The binder covers a patch of Clostridium botulinum RimM, a ribosome maturation factor, made up of several strands, their neighbouring loops and the chain's C-terminal tail. The binder is a nanobody, numbered sequentially rather than by an antibody scheme. Every structure and outcome here is computed, with no affinity measurement behind it.

Target: MKEFLAVGEIINTHGIKGEVKVYPLTDDMKRFKKLKEVFIDGEEKKILSCKLQPNNVVLKIEGIDSIEEANKYRKKLLEIKRENSVKLPKGSYFIADLIECRVIDEDGREIGQISDVIKTGSNDVYEVKGKSEVLVPAIKDIVTNIDIENKTVTIKPLEIWQCE

Starting nanobody: QVQLQESGGGLVQPGGSLRLSCAASGSDFINDLMGWYRQAPGKQRELVAAIAGTSDIKYADSVKGRFTISRDNAKNTVYLQMNSLKPEDTAVYYCTAFSFDPPGFYWGQGTQVTVSS

Predicted structure:
Amino acid sequence: MKEFLAVGEIINTHGIKGEVKVYPLTDDMKRFKKLKEVFIDGEEKKILSCKLQPNNVVLKIEGIDSIEEANKYRKKLLEIKRENSVKLPKGSYFIADLIECRVIDEDGREIGQISDVIKTGSNDVYEVKGKSEVLVPAIKDIVTNIDIENKTVTIKPLEIWQCE
Amino acid sequence: QVQLQESGGGLVQPGGSLRLSCAASGSDFINDLMGWYRQAPGKQRELVAAIAGTSDIKYADSVKGRFTISRDNAKNTVYLQMNSLKPEDTAVYYCTAFSFDPPGFYWGQGTQVTVSS
């Protein structure tokens, strides 16, 4: 397991006092309210305030005090040490734990590996890279098992849920 | 029930451009995962691009930097701007939607794109 977990990406500035808008890389945005610090480029920074929005999180981060400074942080990852992570509710996963999991279908076919997780307003979508690229909606009707310890995600065959 | 109608396909020379459009009806367009797949003769369908919301976009590696997916929520329409077209981009292009409530994956009828001298 990686020593650091990516929990968000800074995607925009927010306001004039250096707040940043963060795209969550965890499936539970409420985690951000419990975080006291994050790492950016390996440097520890305190979180001074957190506001949850429907699809993102607004953070005030120590040392980022203006729009100009906040703009320098666009696209940077927010990381935490795994030992400082909060336990997730049952059925929730860190994105870092899902990345590189093998994706197999229930017929035993290997589909590929998870390369990214897309957040939507409803559910996550797994980007799976193999012989081709497949987008797998992370819902129980399609994703039937997630085994983080063995790095394996099981889905229904594509012909069942991706058919016309 | 979601219905998808593609338009904008055709013949184009290498290096040319086309813009595909996909009109969606019966979908919760803003919340659905919208996308484009393509299928060349004798090959499996493959992802080209997908968009969730306004800024969560994914591209197949083979089209990055050349293709741009976008959406017009007022018109319930998804676009695929295809620039610097190559003969290997020749395929039937399908608009897709995945609705989350109720779950369902939907395909348009497809539009032919042919890149040839």

Each variant makes its swaps in the nanobody and is compared with the reference, the best design so far.

True or false: swapping asparagine 31 to leucine, tyrosine 59 to arginine and phenylalanine 105 to tyrosine weakens binding? Prediction: false; binding is roughly equal, and the starting design remains the reference. Positions 31 and 59 give up only glancing contacts. In CDR3, Tyr105 rests against target Trp161 and Gln162 as phenylalanine does, suggesting room for a hydroxyl.

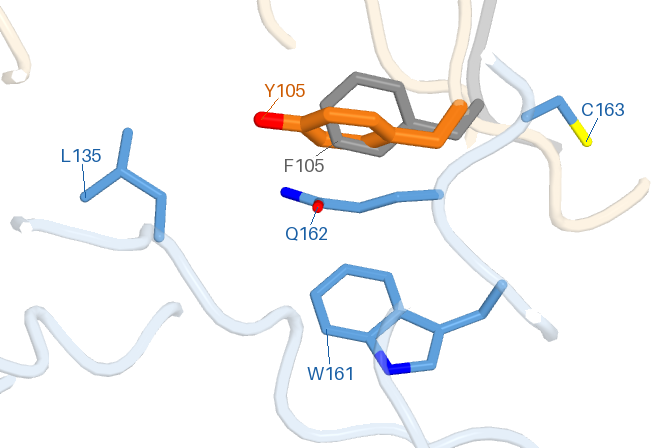
Phenylalanine 105 to tyrosine near target Trp161 and Gln162, with the old side chain gray, the new one orange and target residues blue. Throughout, dashed lines are the polar contacts of just the one model drawn; only those that persist from model to model count as bonds in the text.

How is binding affected by phenylalanine 98 to tyrosine with phenylalanine 100 to leucine? Prediction: negatively, so the reference stands. Of these CDR3 rings, Phe98 lies against target Pro137, Ile139 and Ile142, and Phe100 against Ser122, Asn123 and Val125. The variant cannot be placed reliably; a hydroxyl may sit poorly among those nonpolar neighbours of position 98.

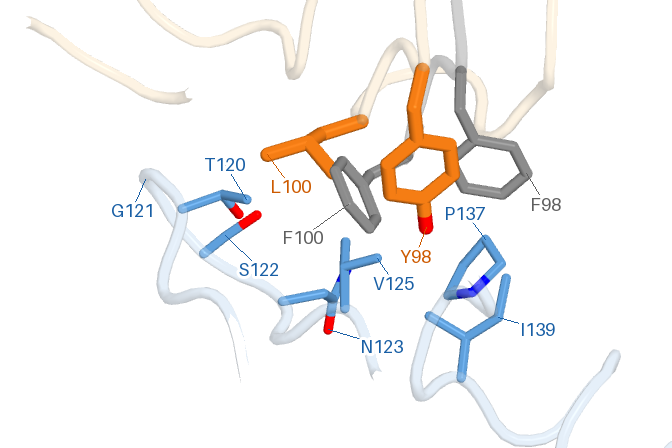
Phenylalanine 98 to tyrosine and phenylalanine 100 to leucine, with target Asn123, Val125 and Pro137.

Do lysine 58 to isoleucine, phenylalanine 100 to tryptophan and phenylalanine 105 to tyrosine damage binding? Prediction: they don't; binding is stable and the reference is kept. In CDR2, Ile58 forfeits salt bridges to target Asp116 and Glu127 but packs against Ile118 and Leu135. The larger Trp100 extends to target Pro137 and Ile139, and Tyr105 also reaches Pro137. Extra packing may offset the lost charge pairing.

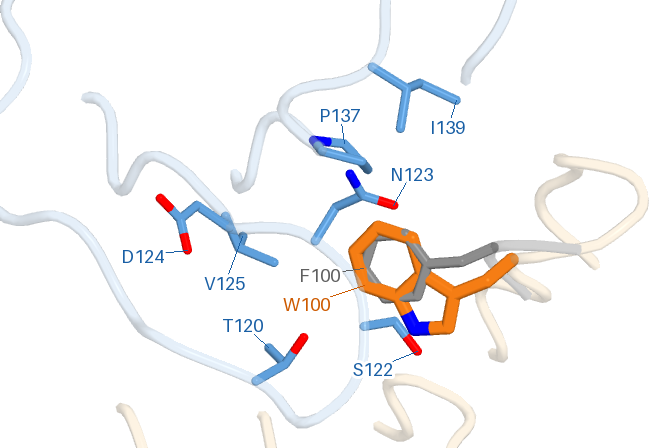
Phenylalanine 100 to tryptophan, with target Val125, Pro137 and Ile139.

Is combining leucine 33 to glycine, phenylalanine 100 to isoleucine and phenylalanine 105 to leucine favourable or unfavourable? Prediction: neither; it looks neutral and is not kept. Losing the CDR1 side chain at 33 removes packing on target Val125 and Leu135. The nanobody shifts, perhaps compensating: Ile100 makes a backbone hydrogen bond with target Ser122, and Leu105 meets Pro137, Ile142 and Trp161.

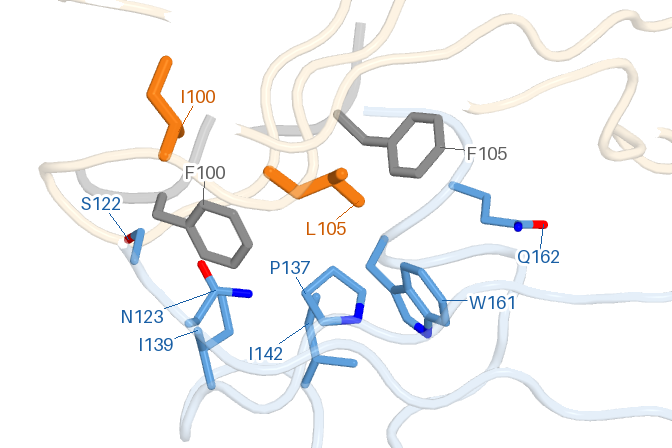
Phenylalanine 105 to leucine and phenylalanine 100 to isoleucine, with target Ser122, Pro137 and Trp161.

What do lysine 58 to histidine and phenylalanine 100 to asparagine do to binding? Prediction: they erode it severely, and both are dropped. No dependable arrangement emerges. Histidine, short and mostly uncharged, probably replaces neither lysine's salt bridges nor isoleucine's packing, while asparagine offers little nonpolar surface to target Val125.

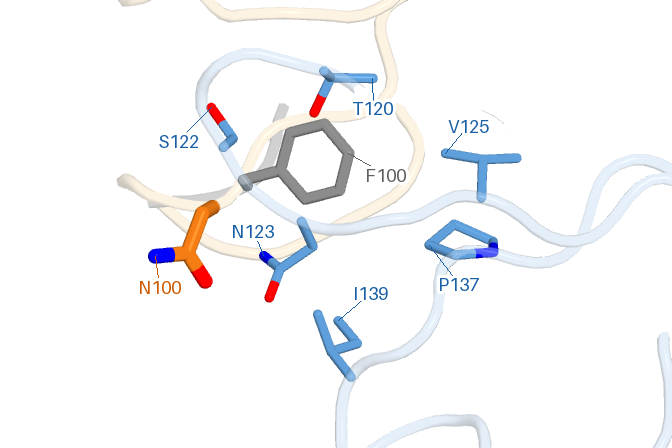
Phenylalanine 100 to asparagine, with target Ser122, Asn123 and Val125.

True or false: the phenylalanine 98 to isoleucine variant binds less tightly than the reference? Prediction: false; it binds much more tightly and becomes the reference. Ile98 keeps target Pro137, leaves Ile139 and Ile142, and picks up Val125. Nearby, the nanobody's Leu33 reaches target Ile118, and its Asn31 meets Gly121. A compact, branched hydrocarbon seems to seat the nanobody better than a ring does.

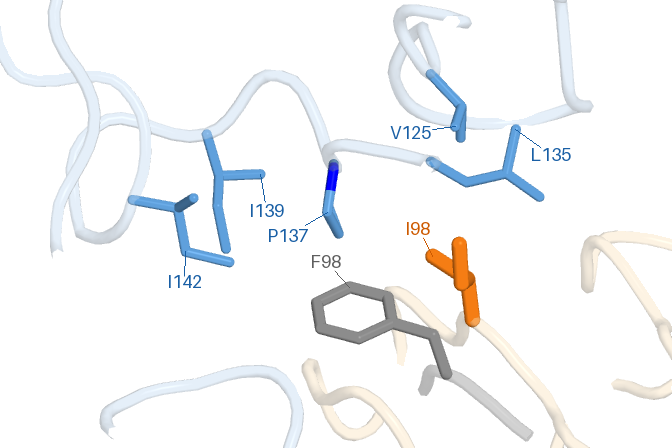
Phenylalanine 98 to isoleucine, with target Val125, Pro137, Ile139 and Ile142.

What happens to binding with leucine 33 to isoleucine and tyrosine 106 to lysine? Prediction: it falls sharply, and the reference holds. Leu33 lies on target Ile118 and Val125, whereas Tyr106 in CDR3 has no lasting partner. The variant's placement is uncertain. Branching closer to the backbone at 33 may fit badly, but either swap could be responsible.

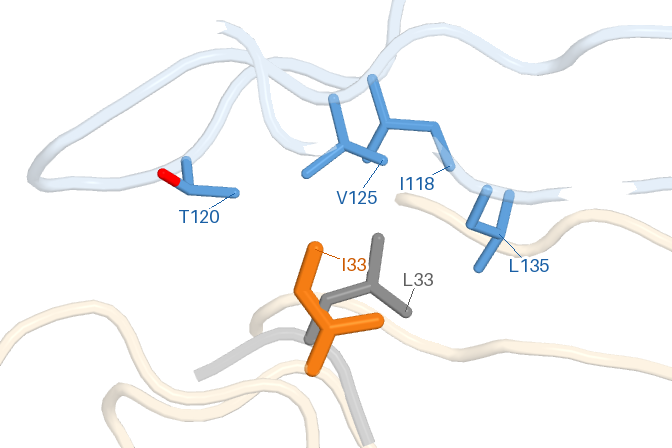
Leucine 33 to isoleucine, with target Ile118, Val125 and Leu135.

Does binding suffer from alanine 50 to lysine, tyrosine 59 to asparagine and isoleucine 98 to aspartate? Prediction: it does, heavily, and none is retained. In CDR2, Ala50 and Tyr59 only graze target Leu135 and Glu133. No convincing complex forms, plausibly because charges at 50 and 98 would shed water to face nonpolar Leu135, Val125 and Pro137.

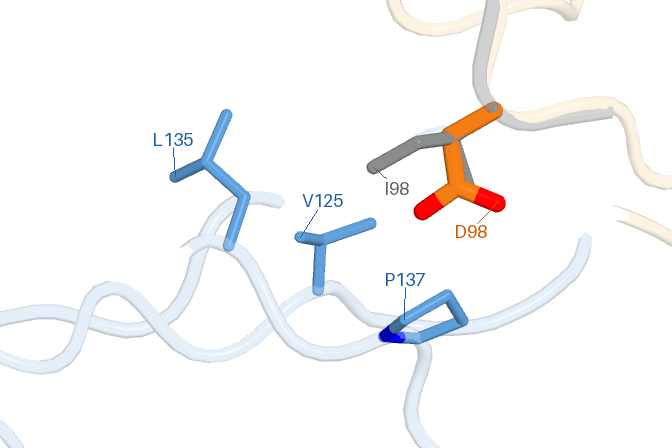
Isoleucine 98 to aspartate, overlaid on the reference's pose, with target Val125, Leu135 and Pro137.

Is aspartate 101 to serine favourable or unfavourable? Prediction: neither, so the reference is unchanged. This CDR3 position makes no persistent target contact with either side chain, which may be why removing its charge matters little.

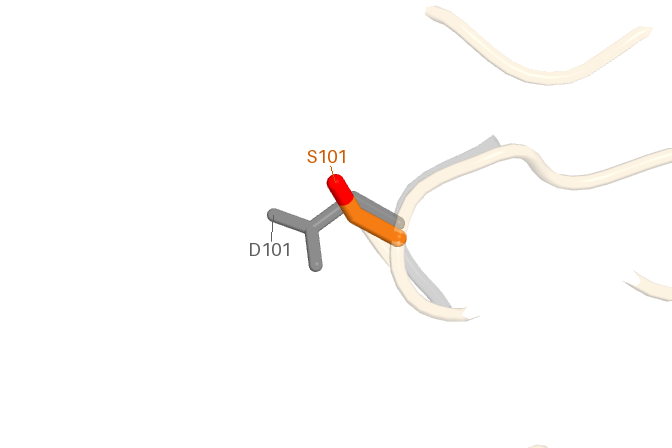
Aspartate 101 to serine, with no target residue close enough to draw.

Briefly, how do leucine 33 to threonine and phenylalanine 105 to leucine change binding? Prediction: they erode it greatly and are discarded. The nanobody docks differently. Small, polar Thr33 leaves target Ile118 and Val125 and merely brushes the Thr120 to Asn123 loop, while Leu105 trades Trp161 and Gln162 for Leu135 and Pro137. Both positions tolerated smaller residues earlier, so context probably matters.

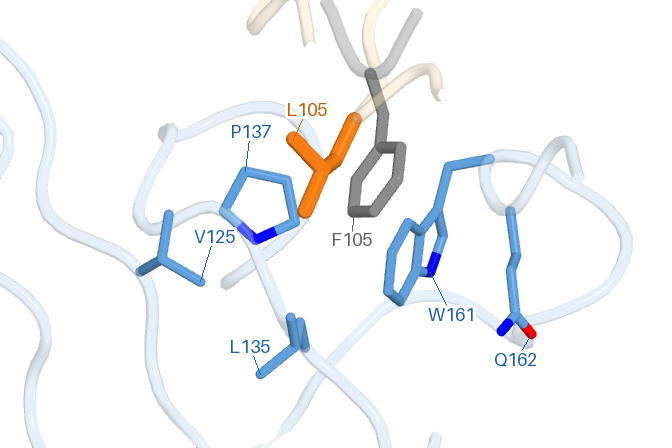
Phenylalanine 105 to leucine, with target Leu135, Pro137, Trp161 and Gln162.

True or false: isoleucine 30 to arginine, aspartate 101 to serine and proline 103 to alanine together loosen binding? Prediction: false; binding tightens, and this variant is the new reference. Position 30 in CDR1 and position 101 stay clear of the target, and Ala103 in CDR3 just skims target Ile139, so contacts hardly explain the gain. Ser101 alone is neutral, which points to the other swaps or the combination.

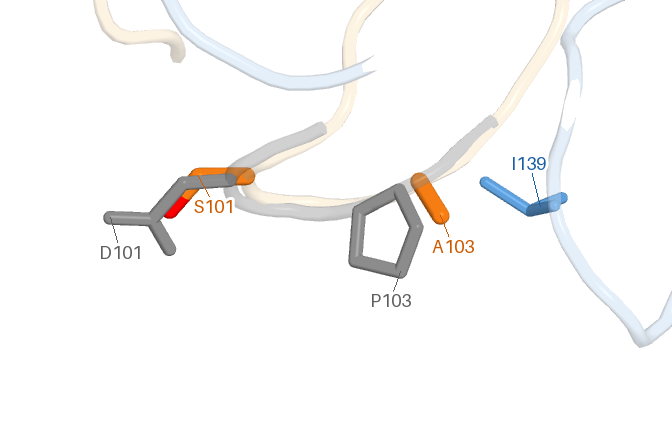
Proline 103 to alanine and aspartate 101 to serine, with target Ile139.

How is binding affected by phenylalanine 29 to valine with proline 102 to leucine? Prediction: positively, and both carry forward into the reference. Neither position touches the target steadily, before or after. Yet the nanobody's Leu33 gains target Leu135, its framework Tyr37 hydrogen-bonds to the backbone of Glu133, and its Arg45 pairs with Glu164, though Asn31 loses its packing on Gly121. Reshaped CDR1 and CDR3 loops may be acting indirectly.

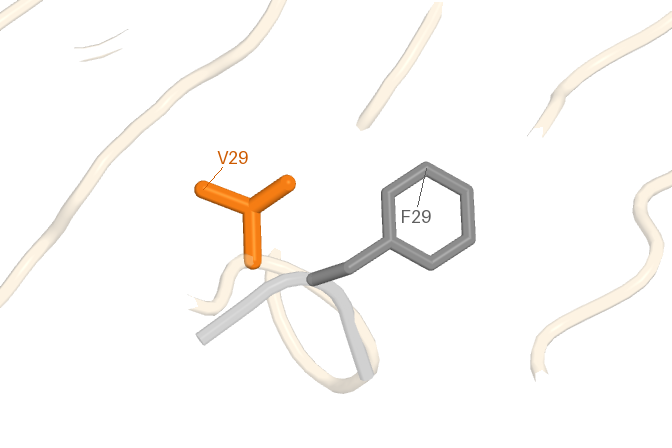
Phenylalanine 29 to valine, with the old binder overlaid on the new pose and no target residue near enough to draw.

Does asparagine 31 to lysine damage binding? Prediction: it does; binding suffers, and asparagine stays. Asn31 in CDR1 lightly touches target Thr120 and Gly121, whereas lysine finds no stable partner. The nanobody's Leu33 also loses target Leu135, although its Ile98 gains that contact. Such modest changes leave the cause unclear.

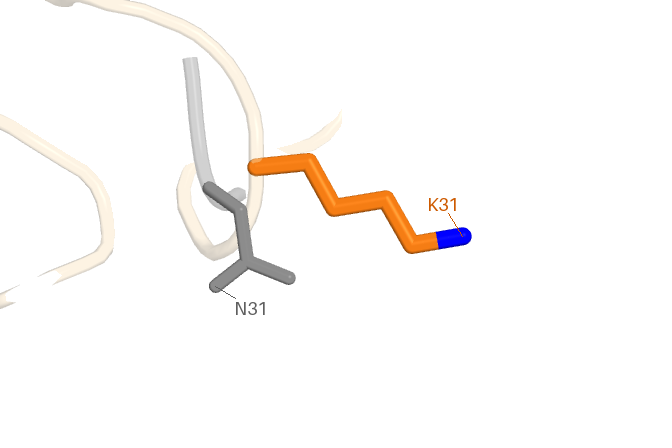
Asparagine 31 to lysine, with no target residue within drawing range.

Is the combination of serine 55 to threonine, isoleucine 98 to phenylalanine and glycine 104 to serine favourable or unfavourable? Prediction: strongly unfavourable, so the reference remains. Position 55 stays off the target, and 104 only grazes it. Phe98 returns to target Ile139 and Ile142, abandoning Val125, while the nanobody's Phe100 loses Thr120 and Val125 and its Leu33 loses Ile118. The ring is the likeliest cause, since the opposite swap alone is predicted to help greatly.

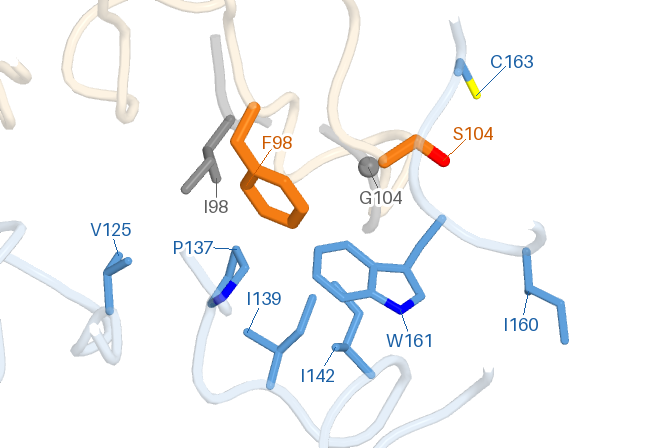
Isoleucine 98 to phenylalanine and glycine 104 to serine, with target Val125, Pro137, Ile142 and Trp161.

In short, what do alanine 52 to valine and phenylalanine 105 to methionine do to binding? Prediction: they erode it, and neither is kept. In CDR2, Val52 meets target Thr120 as alanine does. Met105 preserves packing on target Leu135, Trp161 and Gln162, and backbone hydrogen bonds with Trp161 and Cys163. Unchanged partners cannot explain the loss, though valine's bulk or methionine's flexibility might.

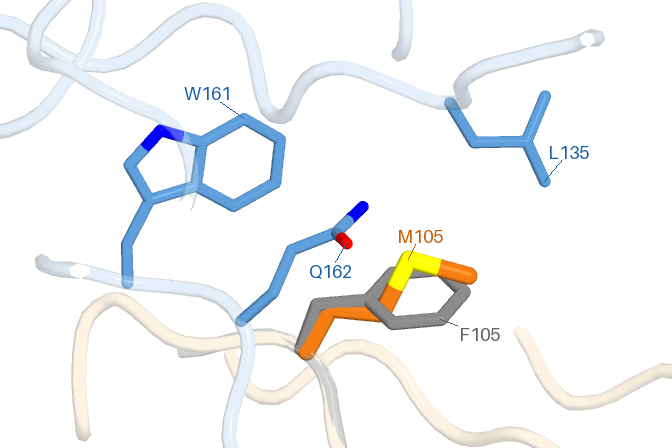
Phenylalanine 105 to methionine, with target Leu135, Trp161 and Gln162.

True or false: the variant with lysine 58 to leucine and tyrosine 106 to serine binds less tightly than the reference? Prediction: true, by a wide margin, so it is set aside. Leu58 loses target Ile118 and the salt bridges to Asp116 and Glu127, leaving hydrocarbon against Glu127. Ser106 loses tyrosine's packing on target Cys163. Unlike the earlier Ile58, leucine finds no nonpolar partner, though either swap may contribute.

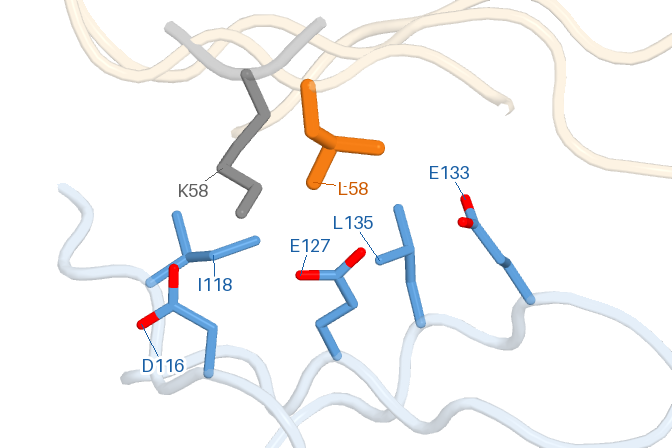
Lysine 58 to leucine, with target Asp116, Ile118 and Glu127.

The best design is therefore the last reference, predicted to bind far better than the start, with a confidently modelled interface. It carries Val29, Arg30, Ile98, Ser101, Leu102 and Ala103.

Final nanobody: QVQLQESGGGLVQPGGSLRLSCAASGSDVRNDLMGWYRQAPGKQRELVAAIAGTSDIKYADSVKGRFTISRDNAKNTVYLQMNSLKPEDTAVYYCTAISFSLAGFYWGQGTQVTVSS

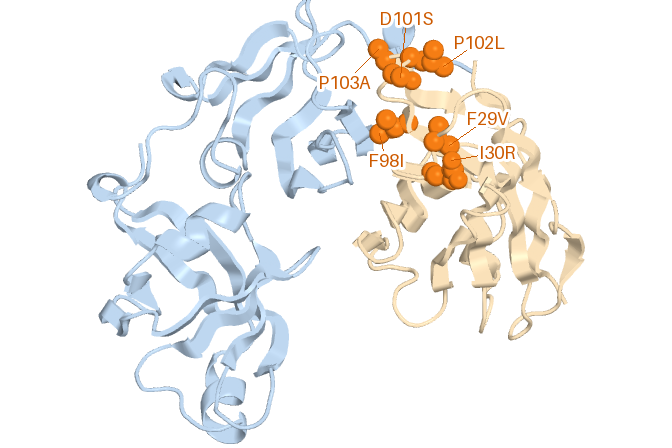
The final complex, with the target pale blue, the binder pale orange and side chains that differ from the start as orange spheres.

What does this target want from a binder? The predictions favor nonpolar cover for its Ile118, Val125, Leu135 and Pro137, supplied by leucine at nanobody position 33, an aromatic ring at 100 and, most clearly, compact isoleucine at 98. They favor Phe105 and Tyr106 along the target's tail, where backbone hydrogen bonds from nanobody positions 105 and 107 add to the packing. Positive charges suit the acidic edges, with the nanobody's Lys58 facing Asp116 and Glu127 and its Arg45 facing Glu164.

The predictions argue against a ring at 98 and lysine at 31. Less certainly, because these swaps come in groups, they discourage polar or charged side chains at 33, 50, 98 and 100, and giving up Lys58 without compensating packing.